# A nanobody against nucleoid-associated protein DRG37_04455

How do we grip a surface where greasy side chains lie right beside charged ones, next to a glycine loop that offers little but backbone? A binder has to cover the hydrocarbon without stranding the charges. That is the problem posed by our site on the bacterial nucleoid-associated protein DRG37_04455. Every structure and outcome here is computed from models of the interface, and none is measured.

Target sequence: MCAKAGLDRNVVLLFYQCMSFNMNELLTQLKNIQSRIKEIQARLGDKTVDAEAGGGMVRVTLTGRQELKEIKLDPICVDKRDIPMLEDLILAAVNQGIKKSRELASEELKDLAGGLPIPIDLF

Starting nanobody: QVQLQESGGGLVQAGGSLRLSCAASGSLEDIDLAGWYRQAPGKQREFVAISVRGRTMYAGSVKGRFTISRDNAKNTVYLQMNSLEPEDTAVYYCNVDKDGSTYWGQGTQVTVSA

This is the structural model for those sequences.
């Protein structure tokens, strides 16, 4: 334990050396984690999730970076007399897809962080 | 994590009525979409009715005869089926969307005899 004792020169020196060694090791580990995060971010862009609403009337595909890639509509849900229904179905599917994309990113990061929660806003 | 249980199916004569129920085993306070689908033997599952943000939509073949509703206090979705025809014979499935996931029931058989 690196605790300051105040009066003992050898304990102060040991504390200082312990802090310095731990800081260098932390910086190295942080650089490794940063490199791994960048690699994971690139791979998330190549991964996709699918979501749907209305039992498949609207299907969406997003990347692991929450980018919409595709929207598929079943013609049965496209009715010019009820545009708000179509809008609500699209909203439901897209919001579901965004949630799945966040979960995918969180899962990819868990092994890197040893199970610690990482804010998905870093992506 | 949400389990759905349909009930109310059975055998009914043409022209009769049935009310299907779909009860959730978990909380449905935040469901935005509930729906009913059906699948006849040898056919693809087809849309019957949905409720989205207070709006309803029906397949053309059932419009005017079927009504979707729900009771939020009981976390139950209903399908009132009137003027049943033999062509309505199918297994009926309910579904809900909650928390970014879609959940389906196990289905209930509806058989309409001539």
């Amino acid at each position: 334990m690196c605790a300051k004792a105040g009066l003992d020169r050898n304990v102060v020196l040991l504390f200082y050396q312990c802090m310095s060694f731990n800081m260098n090791e932390l910086l190295t580990q942080l650089k490794n984690i940063q490199s791994r995060i960048k690699e994971i971010q690139a791979r998330l862009g190549d991964k996709t999730v699918d979501a749907e609403a209305g039992g498949g009337m609207v299907r969406v595909t997003l990347t692991g970076r929450q980018e919409l890639k595709e929207i598929k509509l079943d013609p049965i849900c496209v009715d010019k007399r009820d545009i708000p229904m179509l809008e609500d179905l699209i909203l439901a599917a897209v919001n579901q897809g965004i949630k799945k994309s966040r979960e995918l990113a969180s899962e990819e990061l868990k092994d890197l962080a040893g199970g610690l929660p990482i804010p998905i806003d870093l992506f | 994590q949400v389990q759905l249980q349909e009930s109310g199916g059975g055998l009914v004569q043409a022209g009769g009525s049935l009310r299907l129920s779909c009860a959730a085993s978990g909380s449905l306070e935040d469901i935005d979409l509930a729906g009913w689908y059906r699948q006849a033997p040898g056919k693809q599952r087809e849309f019957v009715a949905i409720s989205v943000r207070g709006r309803t939509m029906y397949a053309g073949s059932v419009k005017g005869r079927f009504t979707i509703s729900r009771d939020n206090a009981k976390n139950t979705v209903y399908l009132q089926m009137n003027s049943l025809e033999p062509e309505d014979t199918a297994v009926y499935y309910c579904n809900v969307d909650k928390d970014g996931s879609t959940y389906w029931g196990q289905g209930t058989q509806v058989t309409v005899s001539a």

Numbering runs sequentially along each chain, with no antibody scheme. Substitutions are always in the nanobody, and each variant is compared with the template, our best design so far.

## CDR2 and its neighboring loops

We begin with Met57Lys/Gly100Ala. The binder's Met57 rests against the target's Met57, Cys77 and Met85, while its Gly100 backbone hydrogen-bonds to target Gln96. This variant is predicted to bind more tightly, and becomes the template. Lys57 forms a salt bridge with target Asp79 and lies against Ile76, while Ala100 meets target Asn95 and Lys99. Either could help, and this pair alone cannot separate them.

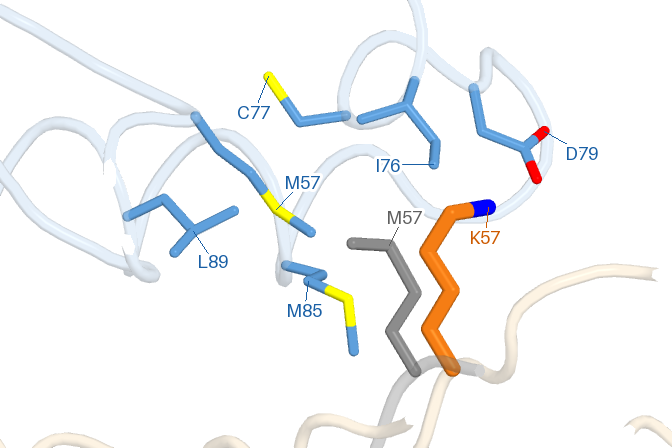
Met57Lys near target Met57, Ile76 and Asp79, with the old side chain gray, the new one orange and target residues blue, as in all close-ups. These views use one predicted model apiece and draw its polar contacts as dashes; some don't hold up in repeat predictions, and the text doesn't count them.

Next comes Ile50Thr/Val52Thr/Asn95Arg. Ile50 covers target Met57, Met85 and Leu89, Val52 contacts target Met85 and Asp88, and the binder's Asn95 grazes target Gly55. The combination is expected to reduce affinity sharply. No reliable pose emerges, so we can only suspect lost hydrophobic cover at 50 or crowding by arginine.

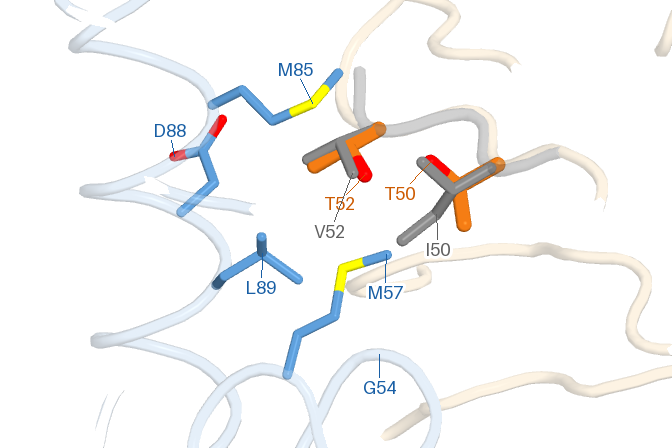
Ile50Thr/Val52Thr laid onto the earlier pose, near target Met85, Asp88 and Leu89.

In Leu33Trp/Ser101Lys/Thr102Arg, we replace a leucine that brushes target Ala53, Gly54, Leu89 and Ala92, a serine hydrogen-bonded to target Lys99, and a threonine against target Gln96. Binding is predicted to be far weaker, and the placement is uncertain. Tryptophan may be too large, or the positive charges may repel target Lys99.

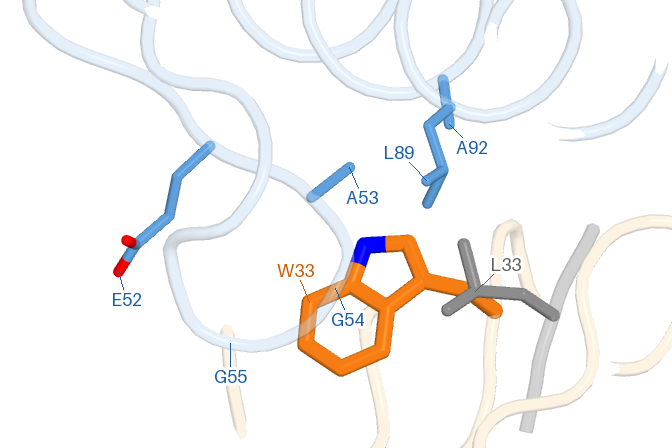
Leu33Trp beside target Ala53, Gly54, Leu89 and Ala92.

Now take Arg53Gly/Ser101Gly. Arg53 pairs with target Asp88, and Ser101 bonds to target Lys99. The pair is predicted to be deleterious. The glycines only skim target Asp88 and Gln96, respectively, so the missing polar links are a plausible cause.

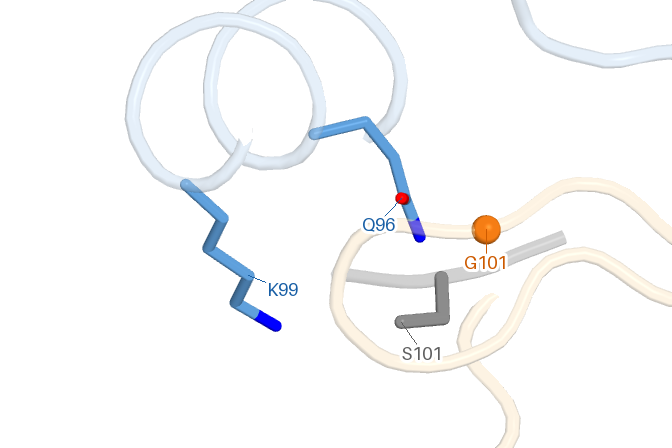
Ser101Gly near target Gln96 and Lys99.

Asp97Pro changes a residue in light contact with target Ala53, Gly54 and Ala92. It is predicted to be neutral, so we keep the template. Proline grazes target Gln96, and Thr102 gains a hydrogen bond to target Glu52 while Ser101 loses its bond to target Lys99. Such exchanges may cancel out.

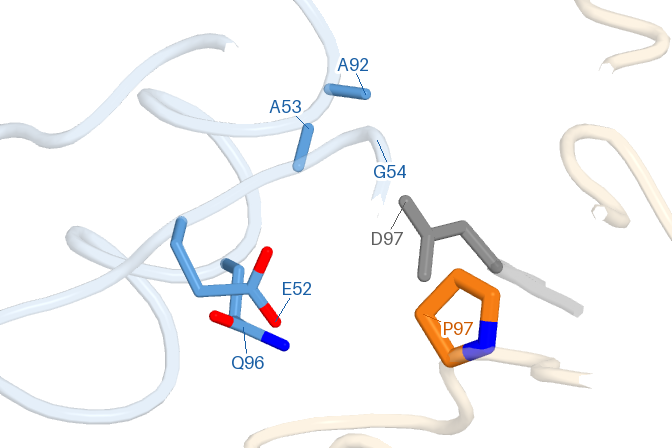
Asp97Pro among target Ala53, Gly54, Ala92 and Gln96.

## The acidic edge facing CDR2

Consider Leu33Ile/Arg53Leu/Lys57Pro. Leu33 lightly touches the target around Leu89, while Arg53 and Lys57 pair with target Asp88 and Asp79. The variant is predicted to bind much more weakly. Without a trustworthy pose the cause stays open, though charge pairing is removed and proline could distort the backbone.

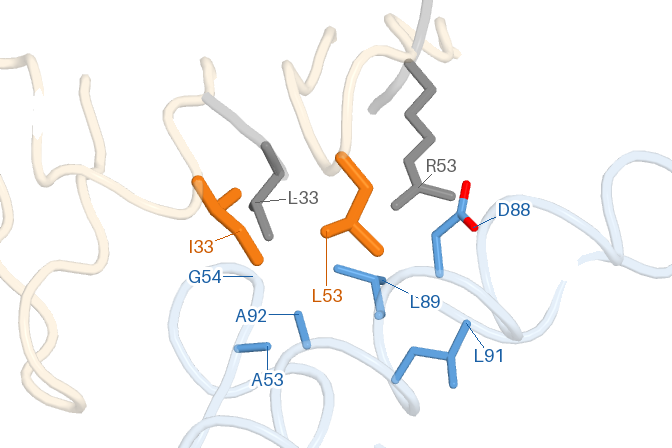
Leu33Ile/Arg53Leu near target Asp88, Leu89 and Ala92.

Arg55Gly/Asp97Ser/Ser101Gly removes an arginine that pairs with target Asp82 and leans on Pro84, along with Asp97's light contacts and Ser101's bond to target Lys99. We get weaker predicted binding. The new Gly55 scarcely reaches target Met85, the other two lack stable contacts, and Arg53 loses its bridge to target Asp88. The cost may be spread across these losses.

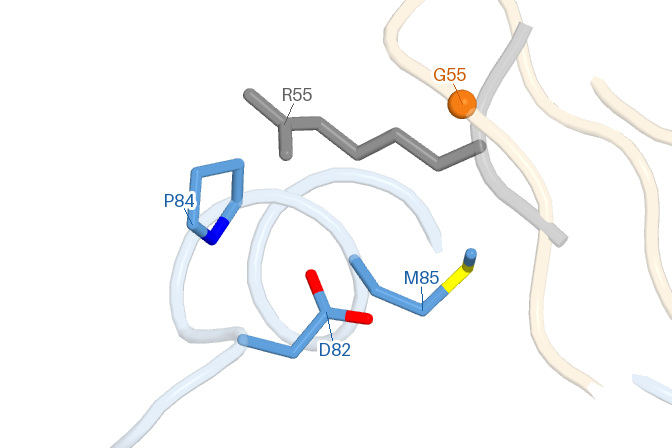
Arg55Gly near target Asp82, Pro84 and Met85.

With Lys57Val/Asn95Thr, we replace the lysine on target Ile76 and Asp79 and the asparagine grazing target Gly55. A large drop in affinity is predicted. The complex cannot be modelled with confidence; perhaps a short, beta-branched side chain fits poorly at one position or both.

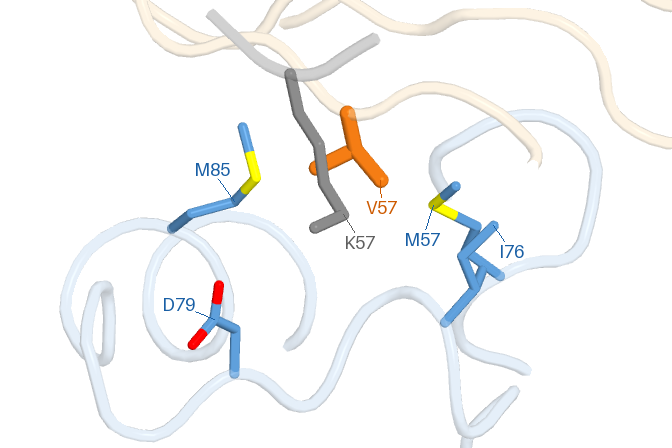
Lys57Val near target Met57, Ile76, Asp79 and Met85.

What about Arg55Tyr, at the residue touching target Asp82 and Pro84? Predicted affinity is essentially unchanged, and the template stays. Tyrosine lies against target Pro84 and Met85, and Lys57 picks up the salt bridge to target Asp82, which may compensate.

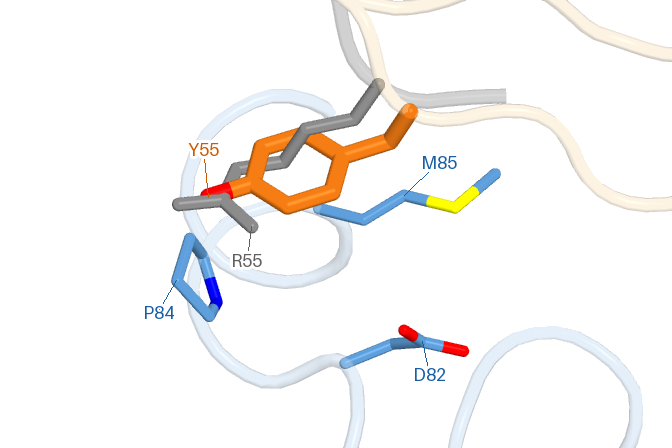
Arg55Tyr beside target Asp82, Pro84 and Met85.

Arg55Leu/Asp99Tyr alters that same arginine and an aspartate just touching target Lys99. This variant is predicted to bind more weakly. Leucine contacts target Met85, while tyrosine finds no lasting partner. Possibly leucine covers too little to replace arginine, or the lost negative charge near target Lys99 matters.

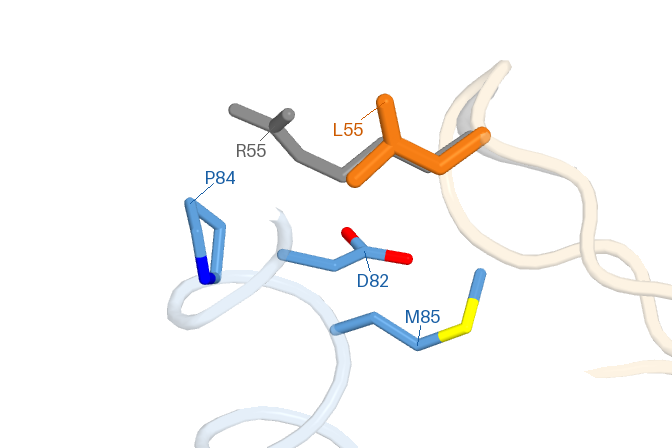
Arg55Leu beside target Asp82, Pro84 and Met85.

## The CDR3 tip and the center of CDR2

In Asp30Ser/Ala100Gly/Thr102Ser, Asp30 has no stable target contact, Ala100 sits against target Asn95 and Lys99, and Thr102 meets target Gln96. The set is expected to reduce affinity. Ser30 remains unengaged, and Gly100 and Ser102 only brush that helix. Losing alanine's methyl group is one plausible reason.

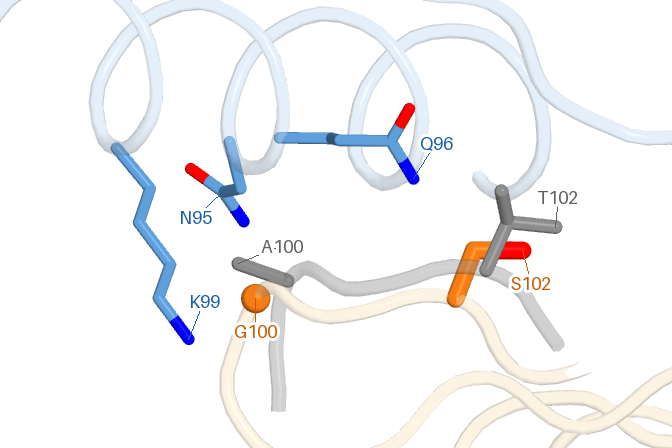
Ala100Gly/Thr102Ser near target Asn95, Gln96 and Lys99.

Ala100Gly/Ser101Gly takes away the same alanine and the serine bonded to target Lys99. The prediction is for weaker binding. Both glycines hydrogen-bond to target Gln96 through their backbones, but this apparently does not repay the lost side chains and added flexibility.

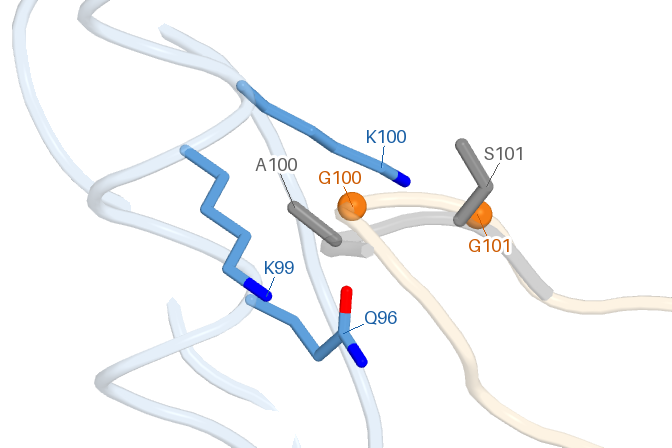
Ala100Gly/Ser101Gly near target Gln96, Lys99 and Lys100, with the old binder laid onto the new pose.

Val52Trp/Asp97Met enlarges the valine on target Met85 and Asp88, and the aspartate near target Ala53, Gly54 and Ala92. It is predicted to be deleterious. Trp52 adds contact with target Pro84 and a hydrogen bond to Asp88, and Met97 reaches target Asp88 and Ala92. However, Arg55, Lys57 and Ala100 each lose some packing, suggesting that the bulk displaces the binder.

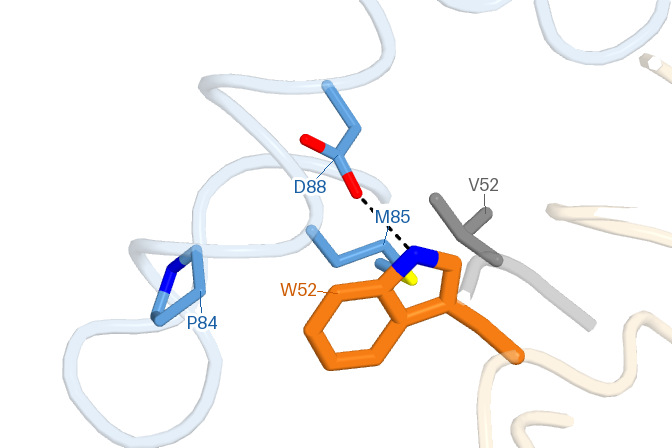
Val52Trp against target Pro84, Met85 and Asp88.

Then we have Asp30Ser/Val52Ser/Ser101Asn, replacing the unengaged aspartate, that same valine and the serine bonded to target Lys99. The trio is expected to enhance affinity, and all three substitutions enter the template. Ser52 retains valine's contacts and adds a hydrogen bond to target Asp88, Asn101 still bonds to target Lys99, and Ser30 stays free. Leu33 also settles against target Asp88. A small hydroxyl beside a carboxylate is an attractive explanation, although the credit cannot be divided.

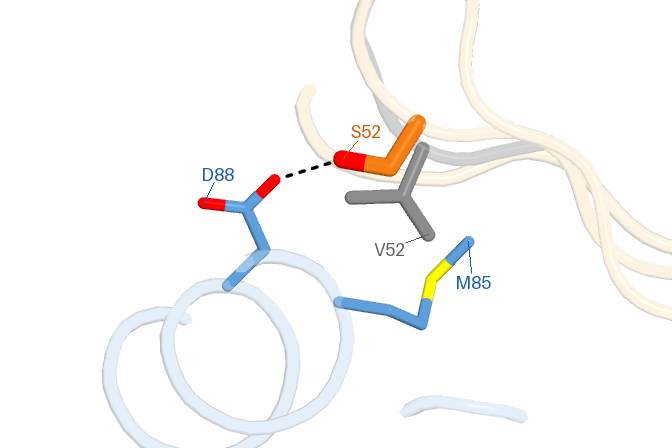
Val52Ser against target Met85 and Asp88.

## CDR1 and the flanking contacts

Glu29Tyr changes a CDR1 residue with no persistent target contact. It is predicted to be neutral and is not kept. Tyrosine finds no partner either, which probably explains the indifference.

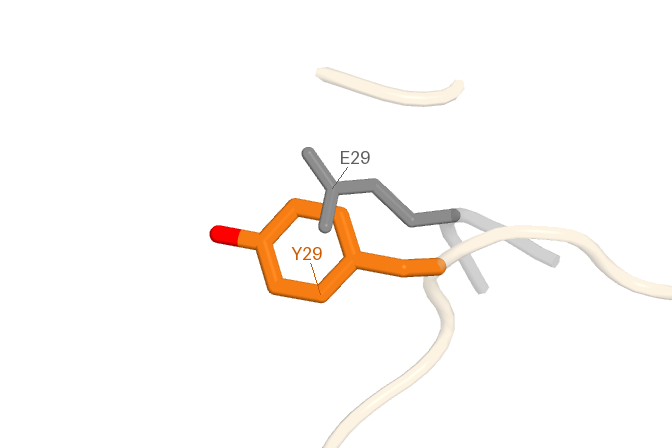
Glu29Tyr, with no target residue close enough to draw.

Ile31Asn changes another residue without a steady target contact. The variant is predicted to bind more tightly, and we adopt it as the template. Asn31 is also unengaged, while Ile50 loses contact with target Met57 and the binder's Asn95 loses a hydrogen bond to target Gly55. The contacts do not explain this gain.

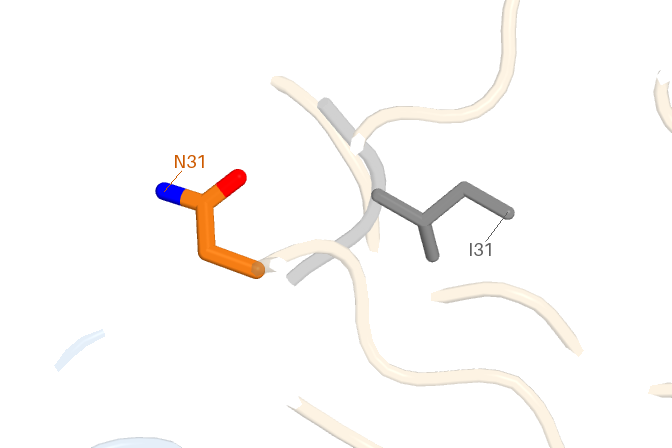
Ile31Asn, with the old binder laid onto the new pose and no target residue close enough to draw.

Lys57Met reverts the lysine that now touches target Cys77 and pairs with Asp79. Predicted binding hardly moves, so lysine stays. Methionine again covers target Met57, Cys77 and Met85, apparently a fair exchange for the salt bridge. This hints that Ala100 drove our first gain, although the background has since changed.

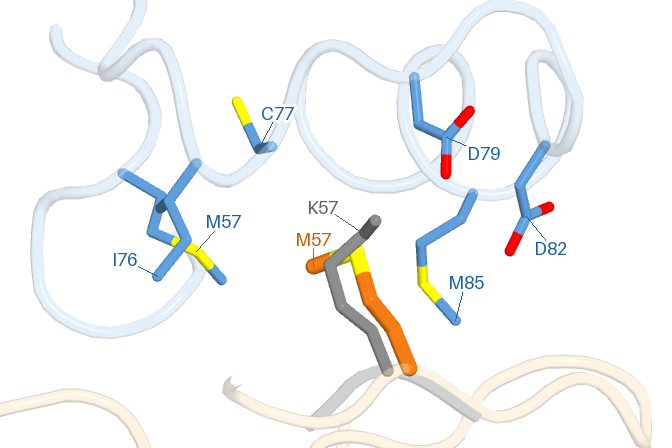
Lys57Met among target Met57, Cys77, Asp79 and Met85.

Thr102Ser trims a residue now barely reaching target Gln96. No real change in affinity is expected, and the template stands. Serine makes the same glancing contact, so the methyl group seems dispensable.

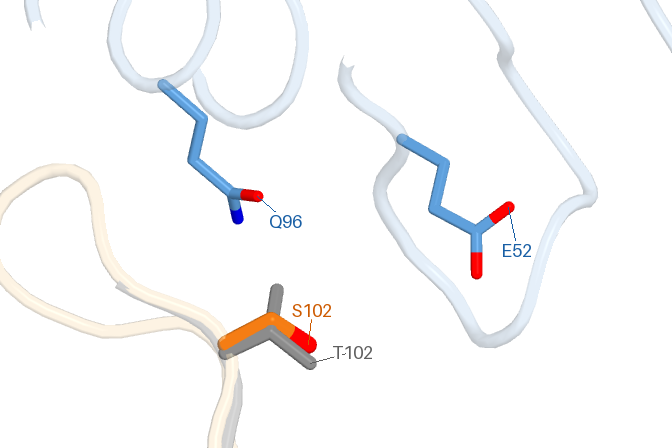
Thr102Ser near target Glu52 and Gln96.

Leu33Thr shortens the side chain resting on target Asp88 and Leu89. Here the model predicts weaker binding. Threonine keeps only target Leu89, and Ser52 loses its packing against target Asp88. Leucine's reach probably helps seat the binder on this helix.

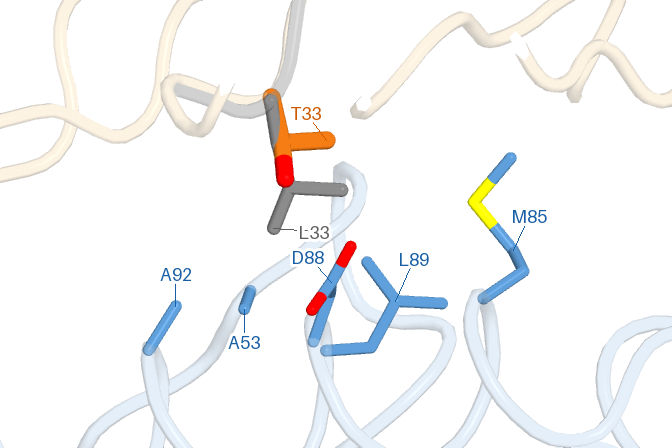
Leu33Thr near target Met85, Asp88 and Leu89.

## What this target wants

The best design carries Asp30Ser/Ile31Asn/Val52Ser/Met57Lys/Gly100Ala/Ser101Asn. It has a confidently modelled interface and is predicted to bind far more tightly than the starting nanobody.

Final nanobody: QVQLQESGGGLVQAGGSLRLSCAASGSLESNDLAGWYRQAPGKQREFVAISSRGRTKYAGSVKGRFTISRDNAKNTVYLQMNSLEPEDTAVYYCNVDKDANTYWGQGTQVTVSA

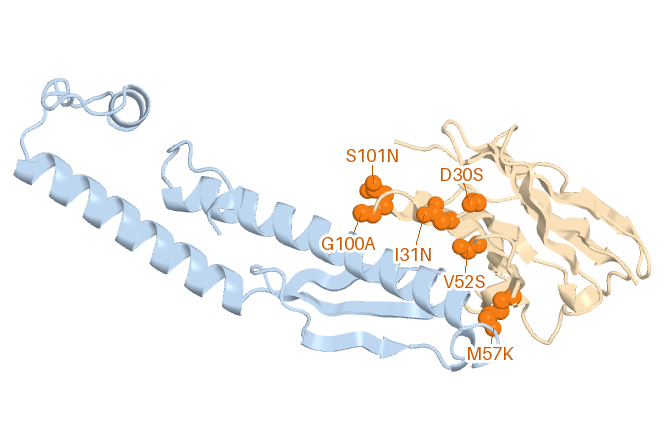
The whole final complex, with the target pale blue, the binder pale orange and side chains that differ from the start as orange spheres.

The predictions favor a hydrophobic center with polar partners around it. Framework aromatics, never varied here, form the base: Tyr37 and Trp104 meet the target's glycine loop, and Phe47 covers target Met57 and Ile76. Leu33 and Ile50 supply aliphatic contact with target Leu89 and Met85.

Target Asp88 is well served by a small hydrogen-bond donor at binder position 52 and arginine at 53. The edge of CDR2 allows either charge pairing or broad packing: arginine or tyrosine at 55, lysine or methionine at 57. In CDR3, the models favor alanine at 100 and a neutral polar residue at 101, facing target Lys99. They also prefer asparagine to isoleucine at 31, for reasons the contacts leave unclear.

Avoid shortening Leu33 to threonine. More tentatively, because these substitutions came in groups, avoid glycines at the contact positions of CDR2 and CDR3, tryptophan at 33 or 52, proline or valine at 57, and positive charge beside target Lys99.